# Interface substitutions in a minibinder against a DUF309 protein

A tryptophan on the target, a DUF309 domain-containing protein from Bacillales, meets both a phenylalanine and a glutamate of the starting design, a helical minibinder of 71 residues. All structures and binding changes described here are computational predictions, not experimental observations.

Target sequence: MQERYPEQYLQFLKKFNQREFYDCHDLLEDIWMEQKTNKFLQGLLQMAVGLYHLECGNIKGARWMFTNAHKYLRAYSPQYWDLSVDEVLSYLEKCLQALPSSEKIPYDEVEKLDFPYQTFQLITEGNTDEGQ

Starting binder: SPEERLRALIERGADRLRENFEEYRTVLSGLTREQAFAALDSLSEIAMQADESSFEIELEVAELYAAVRAR

Predicted starting complex, target first:
């Protein structure tokens, strides 16, 4: 069964949607061994790693990661590998707006943030979530 | 200091990060949790400046964060 993208891409999205951002980096190593120049994958992984830095209280790192993710993913707008990149870019903008102004917060205070989390589904044949 | 040693290790090259991973773990284990998080924040910032390979370094930094969170 030939697909346009590796199975690890689907597994990465599944873990991302489950908010298992640490697990996302394990899946990246499998993808990256053959595709380190793929800026689409790098952008997605930086989004996940940014969320992981947020969970660790590293706001400065999270801001860096979200900014770089947005920078790389712009080139793949509006859609790539059946993913609405415009939706991801909009989410990254929400993340950047929702980050605390400080450079870090105590690790134990992260769960007190009302941070926007979002899931992504691949675009299937037929209707799409674009249209706004 | 241990933070300065870790920073110097990162600055010497991303291609050696995997080879020195246990040294990073050892230095971090000698810090309090608060000091370890602060050191990892600094490592993350330095790693981001390394070039296009900085993301590979950040993946290893994430694993180090996980080890400190588990303490």
């Amino acid at each position: 069964m030939q697909e346009r993208y590796p199975e690890q891409y689907l597994q990465f999205l599944k873990k991302f949607n489950q908010r298992e951002f640490y697990d996302c980096h394990d899946l990246l190593e499998d993808i990256w061994m053959e595709q380190k120049t793929n800026k689409f994958l790098q952008g997605l992984l930086q989004m996940a790693v940014g969320l992981y830095h947020l969970e660790c209280g590293n706001i400065k790192g999270a801001r860096w990661m979200f900014t770089n993710a947005h920078k790389y993913l712009r080139a793949y707008s509006p859609q790539y590998w059946d993913l609405s990149v415009d939706e991801v870019l909009s989410y990254l903008e929400k993340c950047l707006q929702a980050l605390p102004s400080s450079e870090k917060i105590p690790y134990d205070e992260v769960e007190k943030l009302d941070f926007p989390y979002q899931t992504f589904q691949l675009i299937t044949e037929g209707n799409t979530d674009e249209g706004q | 200091s241990p933070e300065e040693r870790l920073r110097a290790l990162i600055e010497r090259g991303a291609d050696r990060l995997r080879e020195n991973f246990e040294e990073y773990r050892t230095v971090l284990s000698g810090l309090t949790r608060e000091q370890a998080f602060a050191a990892l924040d600094s490592l993350s910032e330095i790693a981001m400046q390394a070039d296009e390979s900085s993301f590979e370094i950040e993946l290893e930094v994430a694993e180090l964060y996980a080890a400190v969170r588990a303490r």

Each variant carries binder substitutions and is compared with its parent, the best design up to that point.

## The helix 4 face

The R69L variant is predicted to leave the binder less able to bind the target. In the parent, R69 lies against target Y52, C56 and Y107 and forms a salt bridge with E55. The variant cannot be placed reliably, but leucine's lack of charge and shorter reach are plausible causes.

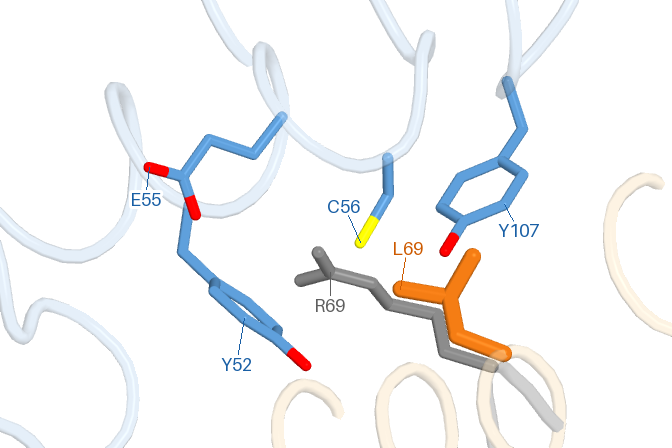
R69L is laid onto the parent's pose beside target Y52, E55, C56 and Y107, with the old side chain gray, the new one orange and target residues blue. Throughout, dashed lines are the polar contacts of just the one model drawn; some don't hold up in repeat predictions, and the text doesn't count them.

Once F55R is introduced, the binder is expected to bind more loosely. F55 nestles among target W32, Q42, L45, Q46 and V49. No dependable pose emerges with arginine, whose charge probably suits this uncharged, largely hydrophobic pocket poorly.

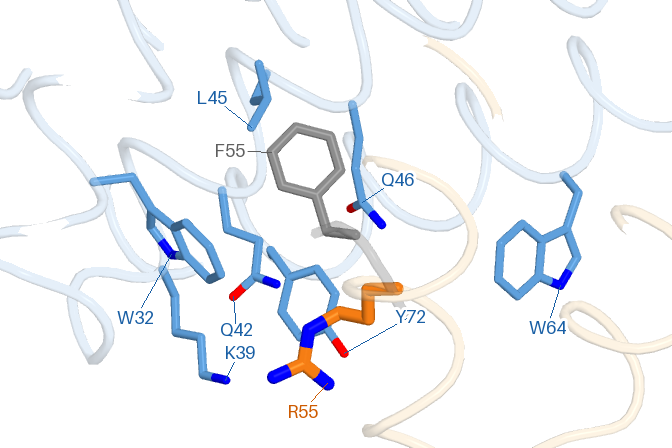
F55R is shown with target W32, K39, Q42, L45, Q46, W64 and Y72.

For predicted binding, A66M is about neutral. A66 touches target Y22 and makes a backbone hydrogen bond to Y52, whereas methionine rests against both rings without that bond. The exchange appears roughly even, and the starting design remains the parent.

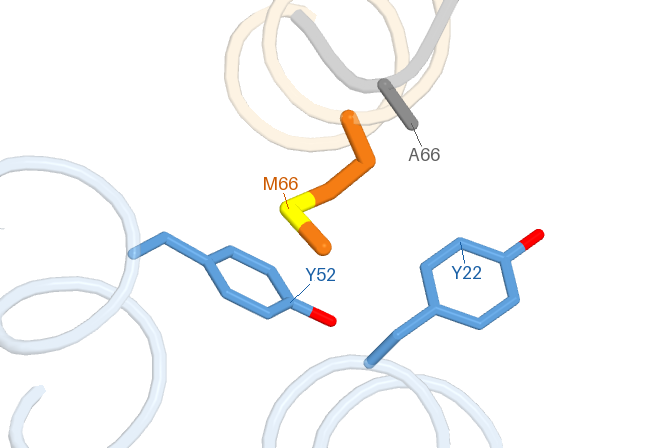
A66M is shown with target Y22 and Y52.

Consider A62V, E63F and R69W, which together worsen computed binding. In the parent, A62 meets target Y52, E63 grazes target Y22 and H25, and R69 pairs with target E55. The variant's placement is uncertain. Losing the arginine may matter, as with R69L, but the substitutions cannot be separated.

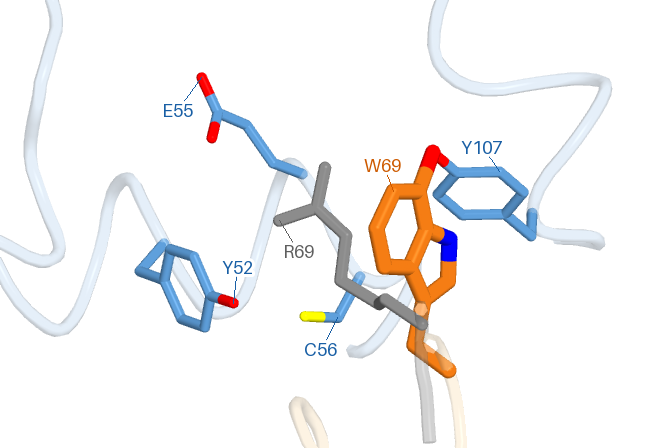
R69W is shown with target Y52, E55, C56 and Y107.

## Around target H53, N58 and W64

The E58Q variant is predicted to leave the binder better able to bind, and it becomes the parent. E58, on helix 4, hydrogen-bonds to target H53 and touches M65, while Q58 lies against target W64 and M65. Binder S54 also gains contact with target W64, and R69 a hydrogen bond to target Y52, although D41 and M48 draw away from target N58 and G61, respectively. A neutral amide may be easier to bury here than a carboxylate.

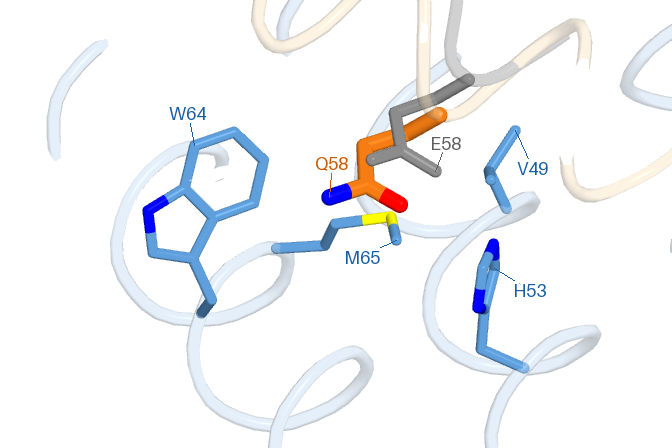
E58Q is shown with target V49, H53, W64 and M65.

Once D41S is introduced, the binder is expected to bind more tightly, and the substitution is kept. On helix 3, D41 only brushes target N58 and K104, but serine settles against both, perhaps because it is smaller. Binder F55 and L59 gain contacts with target M65 and V49, respectively, and Q58 gains a backbone hydrogen bond to target H53. R69 loses its bond to target Y52.

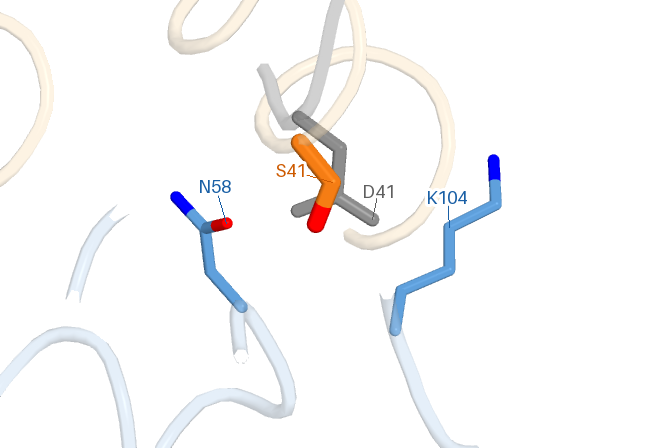
D41S is shown with target N58 and K104.

For modelled binding, Q58P is strongly detrimental. Q58 contacts target W64 and M65 and makes the backbone bond to H53, whereas the variant has no trustworthy pose. Proline lacks a backbone amide hydrogen and probably distorts the main binding helix.

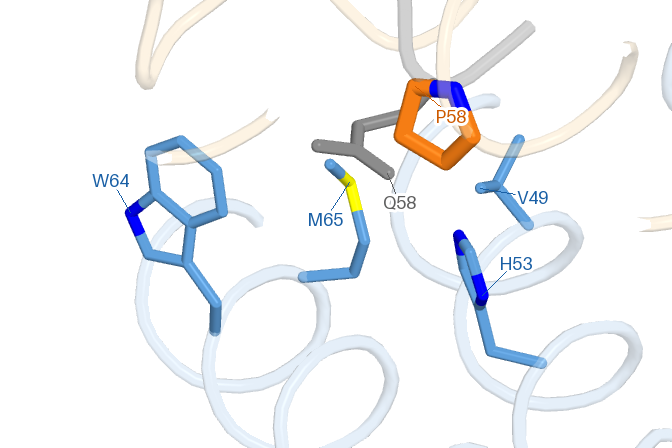
Q58P is shown with target V49, H53, W64 and M65.

## Helices 3 and 4, from target E29 to K60

Consider S44A, L59F and E63D, which together greatly worsen predicted binding. In the parent, S44 hydrogen-bonds to target N58, L59 fits against target H25, E29 and V49, and E63 touches target Y22 near the like-charged E29. The new contacts cannot be assigned. Alanine removes a hydroxyl, phenylalanine may crowd its site and aspartate retains the negative charge, but their shares are unknown.

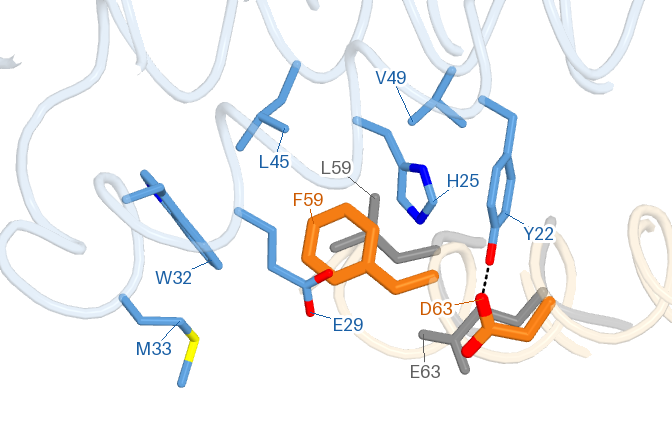
L59F and E63D are shown with target Y22, H25, E29, W32, M33, L45 and V49.

The variant combining E45R, A62W and R69Q is predicted to leave the binder far less able to bind. It removes the side chains that form salt bridges with target K60 (E45) and E55 (R69), and puts a bulky ring where A62 meets target Y52. With no reliable complex to inspect, lost charge pairing and crowding are only likely explanations.

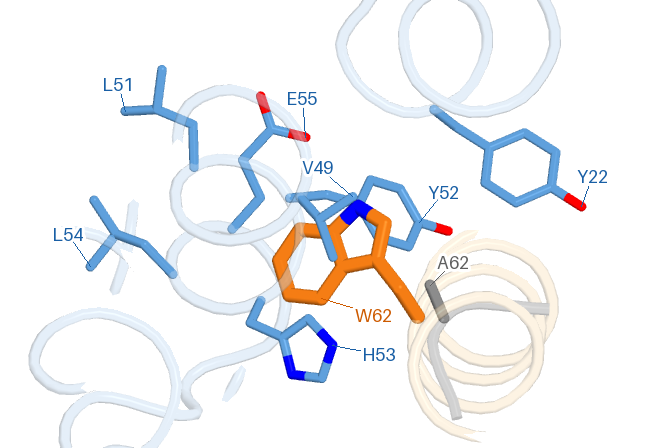
A62W is laid onto the parent's pose among target Y22, V49, L51, Y52, H53, L54 and E55.

Once I46E, A62T and E63K are introduced, the binder is expected to bind more tightly, and all three are carried forward. A62 contacts target Y52, while T62 also reaches target Y22 and H25 and hydrogen-bonds to H53. K63 lies against target H25 instead of Y22 and replaces a like-charge approach to E29 with a salt bridge. Binder position 46 has no lasting contact in either form.

Elsewhere, binder R33 and E56 gain packing with target Y107 and K36, respectively, and E60 comes near target E29. The F55, Q58 and L59 contacts gained with D41S lapse. The new polar pairings plausibly explain the improvement, though neither is tested alone.

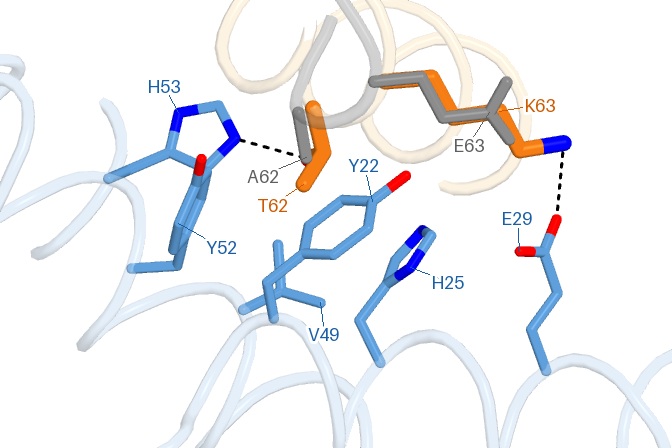
A62T and E63K are shown with target Y22, H25, E29, V49, Y52 and H53.

## The rim and the surrounding scaffold

For predicted binding, the combination of R12Q, V27A and A67E is beneficial, and it becomes the parent. These positions, on helices 1, 2 and 4, make no persistent target contact before or after. Binder A66 gains packing against target Y52, but the contacts otherwise leave the improvement unexplained.

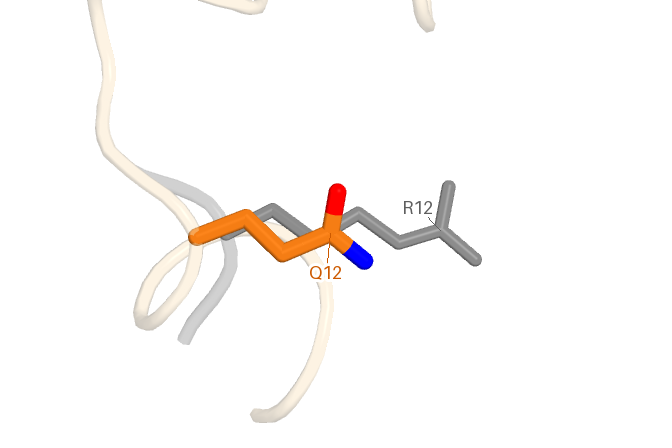
R12Q is shown, with no target residue near enough to draw.

Consider E60K, which worsens computed binding. E60, on helix 4, sits near the like-charged target E29, so reversing its charge might seem helpful. However, K60 finds no stable partner, and binder F55 loses a contact it has in the parent with target W64. Proximity to an acid does not guarantee a salt bridge.

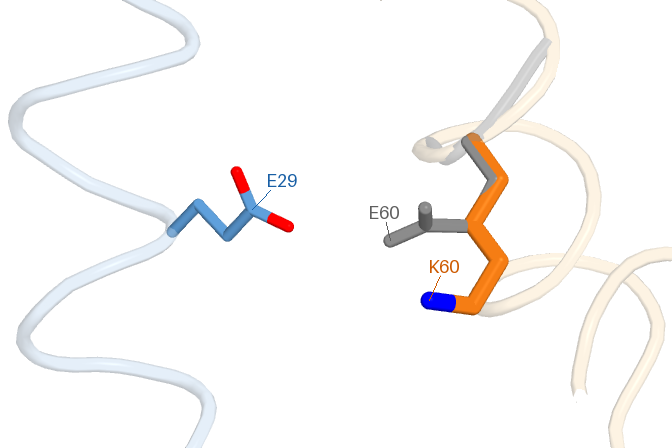
E60K is shown with target E29.

The T32S variant is predicted to leave the binder about as able to bind. Neither side chain at this loop position engages the target, and a new backbone hydrogen bond from binder L59 to target H25 brings no evident benefit.

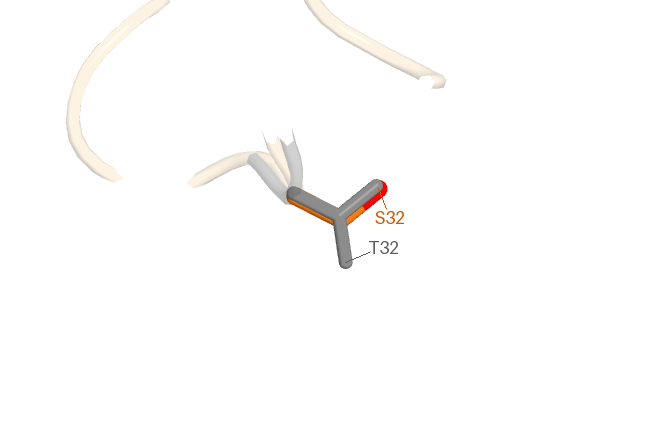
T32S is shown, with no target residue near enough to draw.

Once I10L, F21Y and T32S are introduced, the binder is expected to bind much as before. These conservative changes, in helix 1, helix 2 and the loop, involve no sustained target contact, which probably explains their tolerance.

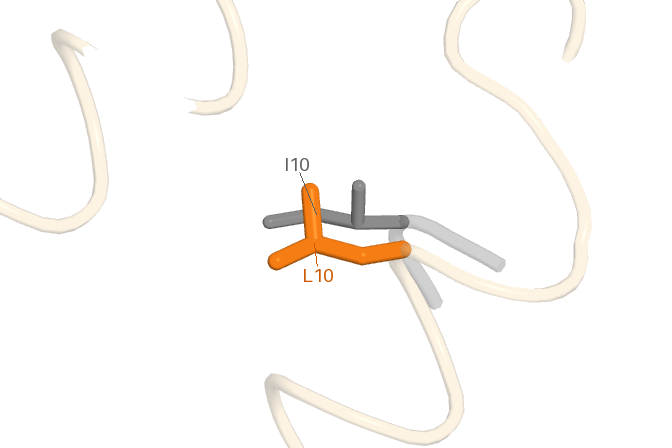
I10L is shown, with no target residue within drawing range.

For modelled binding, the combination of F21Y, T32S and S42E is roughly neutral, and the parent again stands. Like the other two positions, 42 on helix 3 stays out of regular contact with the target. Binder A66 loses its packing against target Y52 at no apparent cost.

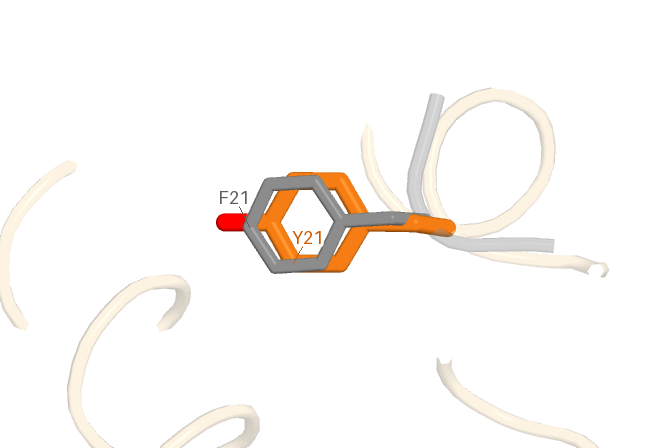
F21Y is shown, with no target residue close by.

## The target W32 and W64 surface

Consider M48F, F55L and T62V, which together greatly worsen predicted binding. F48 keeps methionine's contact with target W64 but trades K60 for G61 and M65. L55 stays in the target W32 pocket without reaching W64. V62 preserves threonine's packing but lacks its hydrogen bond to target H53. Binder S54 and Q58 also disengage from target W64, and K63 from target H25. Thinner coverage of W64 and the missing hydroxyl may both contribute.

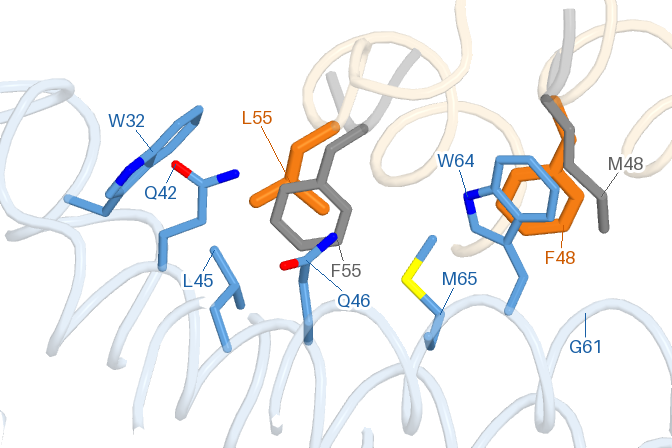
F55L and M48F are shown with target W32, Q42, L45, Q46, G61, W64 and M65.

The variant combining R33M, M48W and S54G is predicted to leave the binder less able to bind. M33 touches target Y107 as arginine does, and W48 retains target W64 but loses K60. G54 gives up serine's contact with target W64, which binder F55 also loses, while A66 parts from target Y52. Reduced packing and glycine's low helix propensity are possible causes.

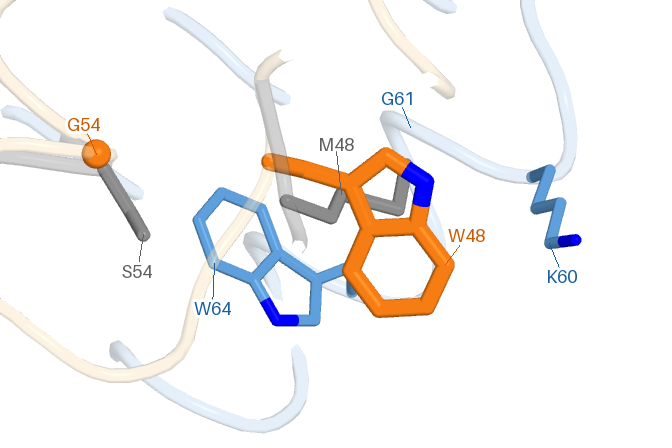
M48W and S54G are shown with target K60, G61 and W64.

## The interface as a whole

The best design carries R12Q, V27A, D41S, I46E, E58Q, A62T, E63K and A67E. It is predicted to bind far better than the starting design, and its interface is modelled with confidence.

Final binder: SPEERLRALIEQGADRLRENFEEYRTALSGLTREQAFAALSSLSEEAMQADESSFEIQLEVTKLYAEVRAR

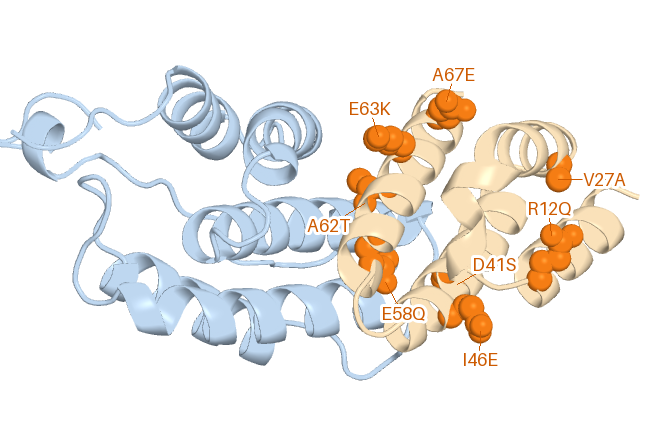
The final complex is shown with the target pale blue, the binder pale orange and side chains that differ from the start as orange spheres.

The predictions favor an interface carried by binder helix 4. They prefer phenylalanine at 55, spanning target W32 and W64, a neutral amide at 58 beside target W64 and M65, and a long cation at 69 to pair with target E55. A small hydroxyl-bearing residue at 62 for target H53 and lysine at 63 for target E29 are favored as part of a joint change. Binder E56, L59 and Y65 complete this face, meeting target K36, W32 and N58, respectively, though none is varied alone.

On helix 3, the predictions favor serine over aspartate at 41. The best design also retains F37 against target Y107, S44 bonded to target N58, E45 paired with target K60 and M48 against target W64.

The predictions disfavor arginine at binder position 55, proline at 58, lysine at 60 and leucine at 69. Aromatic residues at 48, 59, 62 or 63 also warrant caution, although that evidence comes only from combined substitutions.